The target was a late competence development ComFB family protein from Aneurinibacillus.

Target sequence: MSVINAMENVVKHYFSEFEERQYLKCNCEHCKNDILAIALNQLPSKYVSTAIGEVYMKTLMMDKQVESDVLKEITNAAMIVEKNPHHN

Starting nanobody, numbered sequentially along the chain: QVQLVESGGGLVQAGGSLRLSCGASGTIDIIFIMGWYRQASGKQRELVASIGIYGNSKYADSVKGRFTISRDNAKNTVYLQMNSLKPEDTAVYYCKAYLFSRGEVLDYWGQGTQVTVSS

All structures and binding outcomes described here were predicted by a computer model, not measured.

## Mutant 1

Changing serine 57 to tyrosine in the nanobody's CDR2 was predicted to impair binding. The serine had only grazed target Lys25 and Glu82, and the mutant could not be docked reliably. A large ring may have been hard to accommodate here. The starting design remained the parent.

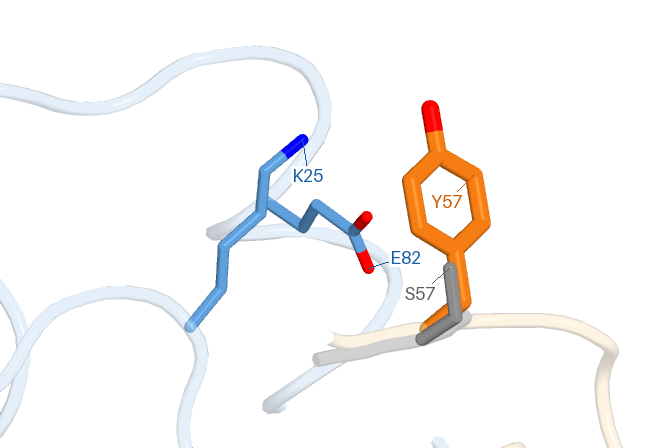
Serine 57 to tyrosine near target Lys25 and Glu82, with the old side chain gray, the new one orange and target residues blue. Here and below, any dashes link polar atoms that lie close in one sampled model; the text follows the consensus of the predictions, so the two can differ.

## Mutant 2

Substituting asparagine 56 to aspartate in CDR2 gave a far poorer predicted binder. The asparagine had hydrogen-bonded to target Tyr23 and lain against it and Met79. No dependable complex emerged with aspartate, which cannot donate a side-chain hydrogen bond and may have been costly to bury beside these residues.

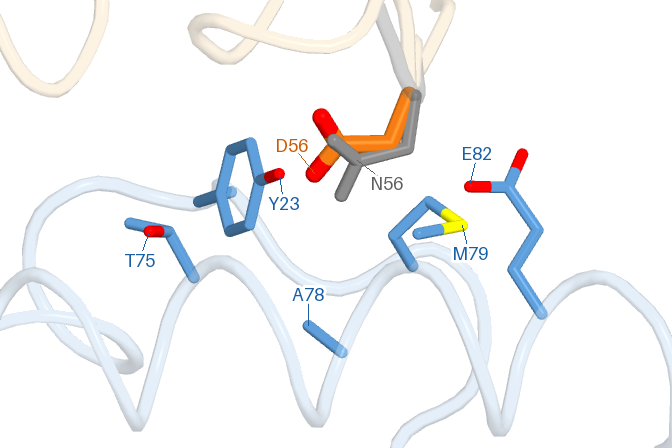
Asparagine 56 to aspartate, overlaid on the parent's pose, with target Tyr23, Met79 and Glu82.

## Mutant 3

The CDR2 substitution lysine 58 to threonine was predicted to be strongly deleterious. The lysine had run along target Gln22 through Lys25, hydrogen-bonding to the backbone of Gln22 and Leu24. Threonine was probably too short to do the same, although the mutant's placement was uncertain.

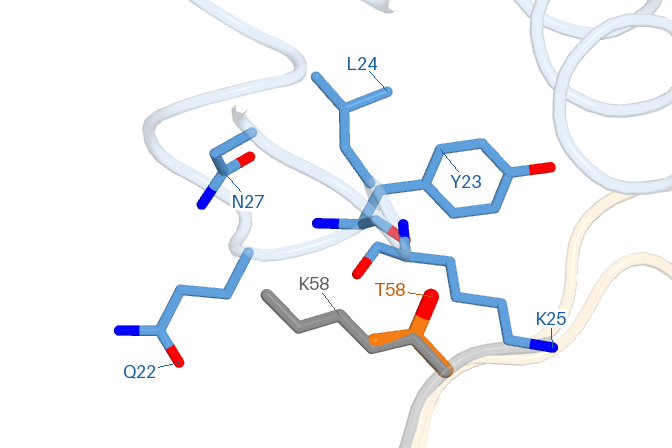
Lysine 58 to threonine, overlaid on the parent's pose, with target Gln22 through Lys25.

## Mutant 4

With tyrosine 98 changed to aspartate in CDR3, the design was far inferior by the score. The ring had rested on target Arg21 and Leu71, and the mutant lacked a credible binding mode. Any attraction between aspartate and Arg21 apparently could not replace that broad contact.

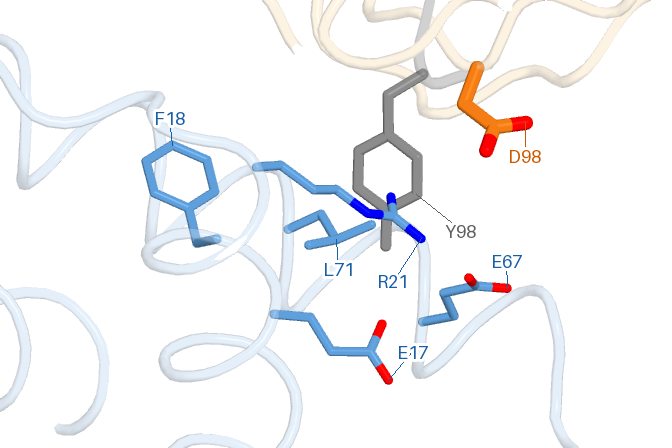
Tyrosine 98 to aspartate, with target Phe18, Arg21 and Leu71.

## Mutant 5

Changing serine 50 to threonine in CDR2 was predicted to impair binding severely. The serine had made only marginal contact with target Gln22 and Tyr23, and the modelled complex became unreliable. The contacts did not explain so large a cost for one methyl group.

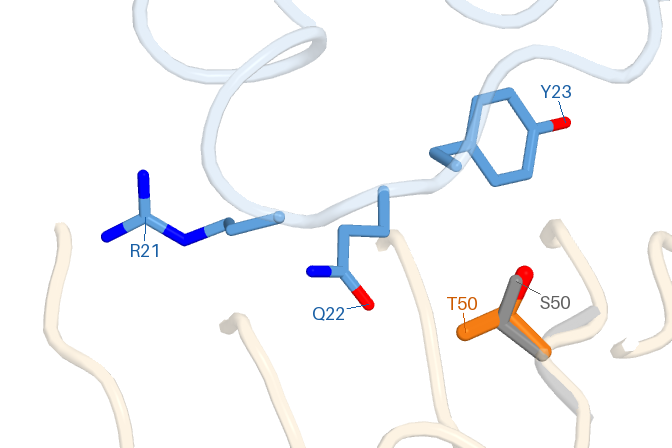
Serine 50 to threonine, overlaid on the parent's pose, with target Gln22 and Tyr23.

## Mutant 6

Lysine 58 to valine yielded a much poorer predicted binder, with no trustworthy pose. Valine could not supply the lysine's hydrogen bonds to the target backbone at Gln22 and Leu24. Together with the threonine result, this suggested a need for length or positive charge that neither short, branched residue met.

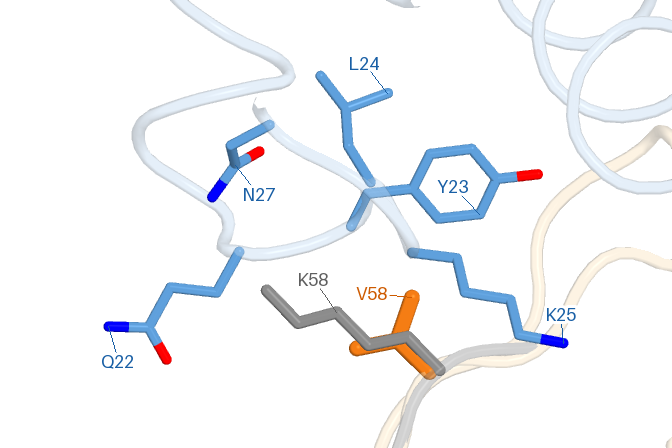
Lysine 58 to valine, overlaid on the parent's pose, with target Gln22 through Lys25.

## Mutant 7

Substituting phenylalanine 100 to arginine in CDR3 was predicted to improve binding. Whereas the ring had simply leaned on target Lys64 and Ser68, arginine hydrogen-bonded to the Lys64 backbone and to Ser68, suggesting that this polar stretch of helix suited a hydrogen-bond donor.

The nanobody also shifted. Its Ile33 gained contact with target Thr75 and Met79, and its Ile53 with Lys72. Meanwhile, its Tyr54 left Thr75 and Met79, and its Asn56 lost the hydrogen bond to Tyr23. The gain may therefore have extended beyond the arginine's own contacts. This mutant became the parent.

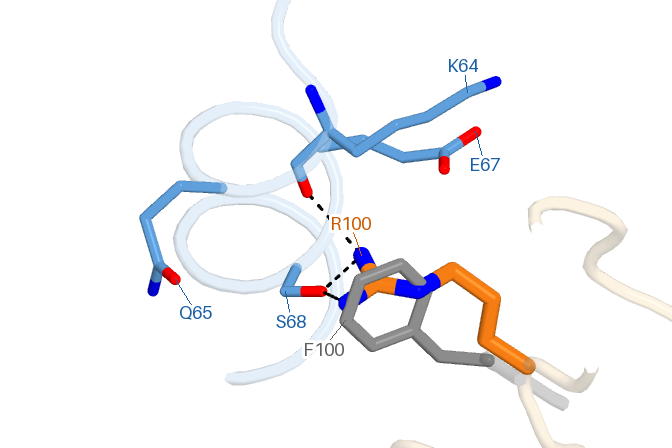
Phenylalanine 100 to arginine, with target Lys64, Glu67 and Ser68.

## Mutant 8

Combining isoleucine 53 to glycine in CDR2 with arginine 100 to proline in CDR3 was predicted to be highly deleterious. Glycine removed the side chain that met target Lys72, and proline could not reproduce the hydrogen bonds to Lys64 and Ser68. Either might also have altered its loop's shape. No reliable complex was obtained, and the two effects could not be separated.

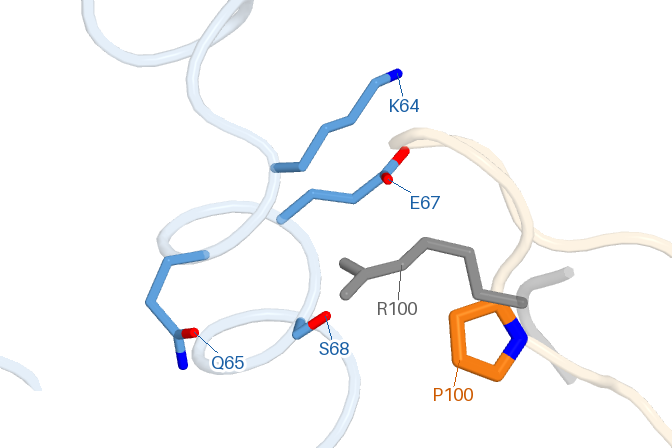
Arginine 100 to proline, overlaid on the parent's pose, with target Lys64 and Ser68.

## Mutant 9

The CDR1 substitution isoleucine 33 to valine was predicted to be roughly neutral. Valine still touched target Thr75 and Met79 but no longer reached Phe18 or Tyr23, and nanobody Lys58 lost a hydrogen bond to the Tyr23 backbone. A slightly smaller aliphatic residue thus seemed sufficient, but the parent kept isoleucine.

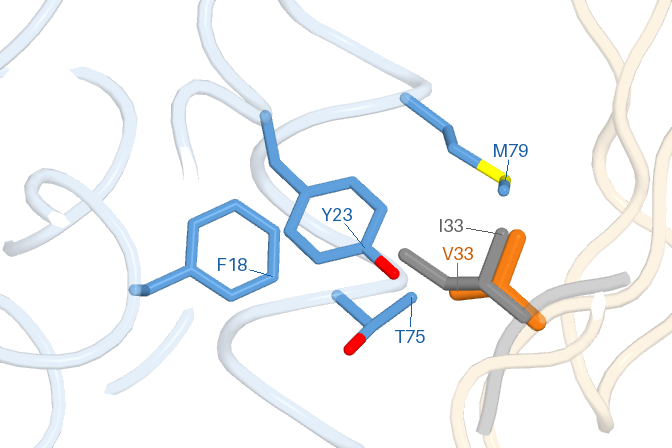
Isoleucine 33 to valine, with target Phe18, Tyr23, Thr75 and Met79.

## Mutant 10

A mutant carrying serine 57 to threonine in CDR2 and leucine 106 to glycine in CDR3 was superior by the score. Ser57 had only brushed target Lys83, whereas Thr57 hydrogen-bonded to it through the nanobody backbone. Position 106 barely reached target Arg21 before or after, and nanobody Lys58 lost its bond to the Tyr23 backbone.

Threonine may have steadied the local backbone without the bulk of the earlier tyrosine, but neither substitution was tested alone. Both were carried into the new parent.

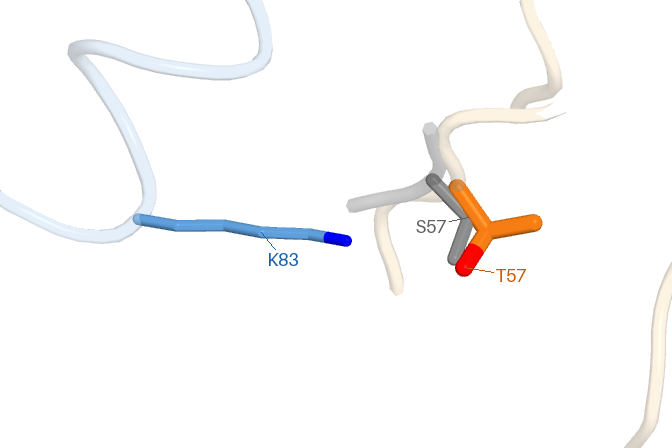
Serine 57 to threonine, with target Lys83.

## Mutant 11

Changing glycine 52 to aspartate in CDR2 produced a poorer predicted binder. Glycine had scarcely touched target Met79. Aspartate lay against it, but nanobody Asn56 lost its own contact with that residue. Placing a carboxylate beside methionine without gaining a polar partner was probably unfavorable, and the parent was retained.

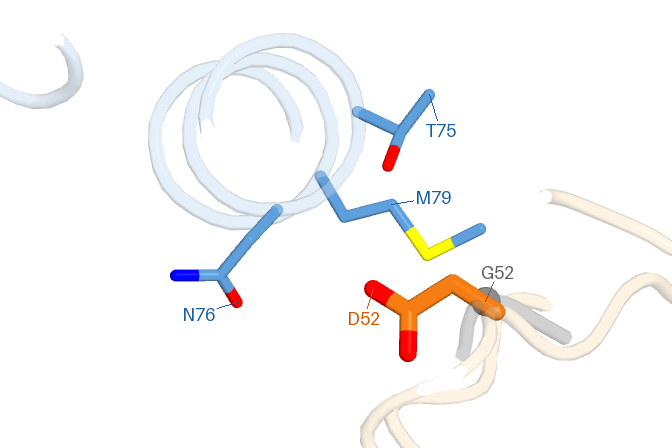
Glycine 52 to aspartate, with target Thr75, Asn76 and Met79.

## Mutant 12

Isoleucine 33 to tryptophan in CDR1, together with isoleucine 51 to threonine in CDR2, was predicted to impair binding greatly. Ile33 had sat among target Phe18, Tyr23, Thr75 and Met79, while Ile51 had hardly contacted Met79. The mutant could not be placed with confidence. Tryptophan may have overfilled the site, although threonine could also have disturbed the nanobody's own packing.

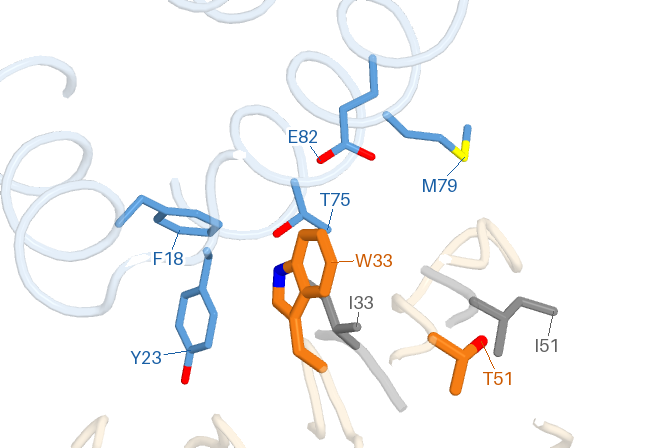
Isoleucine 33 to tryptophan and isoleucine 51 to threonine, with target Phe18, Tyr23, Thr75 and Met79.

## Mutant 13

Substituting glycine 52 to asparagine was predicted to improve binding substantially. Like aspartate, asparagine made fuller contact with target Met79 than glycine had, but it also hydrogen-bonded to Asn76. Since the two side chains are similar in size, the neutral amide and its ability to donate a hydrogen bond likely made the difference.

Elsewhere, nanobody Asn56 gained a hydrogen bond to target Lys83, and nanobody Lys58 regained its bond to the Tyr23 backbone and met Met79. Nanobody Ile30 lost contact with target Lys72. This mutant became the parent.

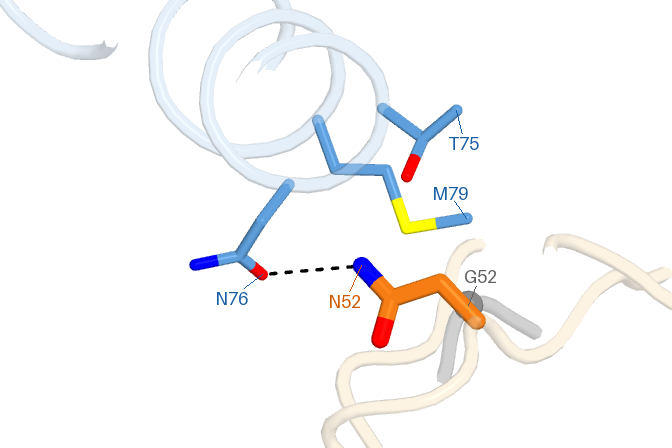
Glycine 52 to asparagine, with target Thr75, Asn76 and Met79.

## Mutant 14

The pairing of isoleucine 33 to tyrosine with arginine 100 to tyrosine was far inferior by the score. In the parent, Ile33 contacted target Tyr23 and Thr75, while Arg100 formed a salt bridge with Glu67 and hydrogen bonds to Ser68 and the Lys64 backbone. The mutant had no convincing pose. Crowding at position 33 and loss of charge at position 100 were both plausible causes.

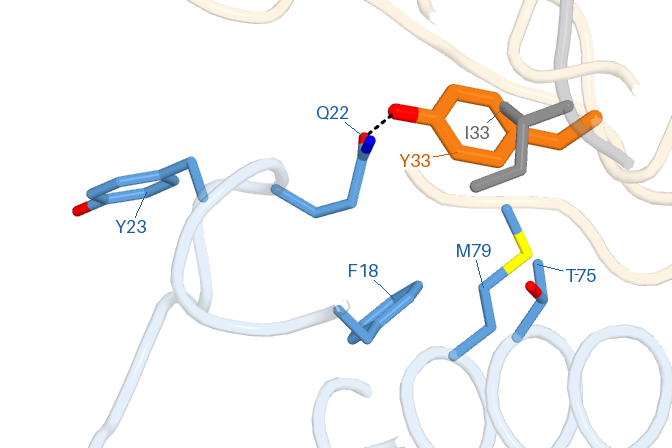
Isoleucine 33 to tyrosine, with target Phe18, Tyr23, Thr75 and Met79.

## Mutant 15

Changing phenylalanine 32 to leucine in CDR1 and tyrosine 98 to leucine in CDR3 gave a much poorer predicted binder. Position 32 kept target Leu71 and Lys72 but lost Ser68. Position 98 kept Arg21 and Tyr23 but lost Phe18 and Thr75. Nanobody Arg100 and Val105 also ceased to rest against target Lys64 and Leu71, respectively. The leucines apparently covered less surface than the rings, though their individual costs were unresolved.

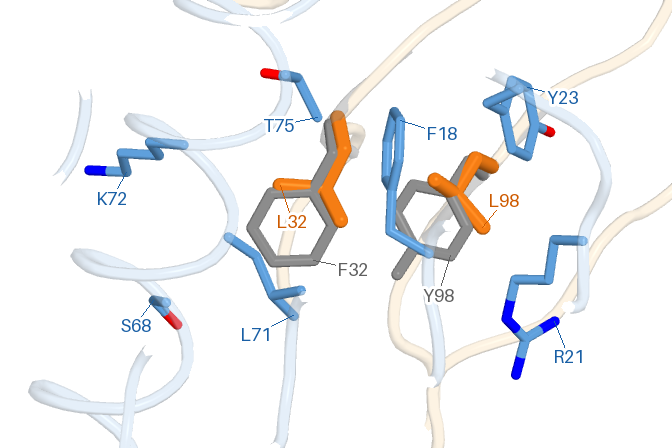
Phenylalanine 32 to leucine and tyrosine 98 to leucine, with target Phe18, Arg21, Ser68, Leu71 and Thr75.

## Mutant 16

Tyrosine 98 to phenylalanine was predicted to be strongly deleterious. The ring kept target Arg21 and Thr75 but exchanged Phe18 and Tyr23 for Gln22 and Leu71. Nanobody Ile33 lost contact with Tyr23, and nanobody Asp107 lost both its salt bridge to Arg21 and its hydrogen bond to Tyr23.

New links from nanobody Asp61, Lys96 and Asp107 to target Lys25, the Arg21 backbone and Gln22, respectively, did not compensate. The hydroxyl may have helped orient the ring, but it had no identified hydrogen bond to the target, so its role remained uncertain.

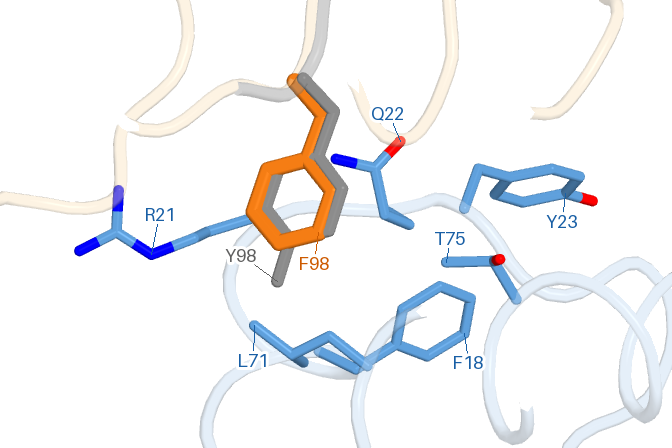
Tyrosine 98 to phenylalanine, with target Phe18, Arg21, Gln22, Tyr23, Leu71 and Thr75.

## Final design and target preferences

Mutant 13 was the best design and a far better predicted binder than the start. It carried glycine 52 to asparagine, serine 57 to threonine, phenylalanine 100 to arginine and leucine 106 to glycine, and its interface was modelled with confidence.

Final sequence: QVQLVESGGGLVQAGGSLRLSCGASGTIDIIFIMGWYRQASGKQRELVASINIYGNTKYADSVKGRFTISRDNAKNTVYLQMNSLKPEDTAVYYCKAYLRSRGEVGDYWGQGTQVTVSS

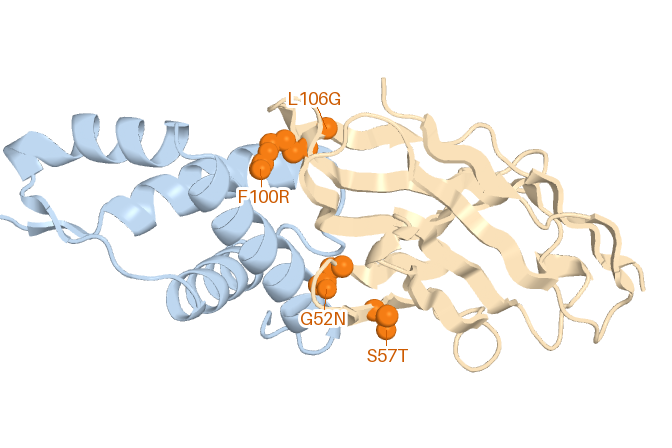
The final complex, with the target pale blue, the nanobody pale orange and side chains that differ from the start as orange spheres.

The predictions favored a core of aromatic and aliphatic side chains. Nanobody Tyr98 lay against target Phe18, Arg21, Tyr23 and Thr75, and even phenylalanine was a poor replacement. Nanobody Phe32 covered target Ser68, Leu71 and Lys72, and isoleucine or valine suited position 33 beside target Thr75.

Around this core, the predictions favored long cationic residues and neutral amides. Nanobody Arg100 engaged target Lys64, Glu67 and Ser68, while nanobody Lys58 reached the Tyr23 backbone and Glu82. Nanobody Asn52 and Asn56 both contacted target Met79 and hydrogen-bonded to Asn76, with Asn56 and the Thr57 backbone also reaching Lys83. Nanobody Asp107, which was never varied, paired with target Arg21.

The predictions disfavored aspartate at nanobody positions 52, 56 and 98, short branched residues at 58, threonine at 50 and tyrosine at 57. Large aromatics at 33, leucine at 32 and glycine at 53 also appeared best avoided, although each was tested only alongside another substitution.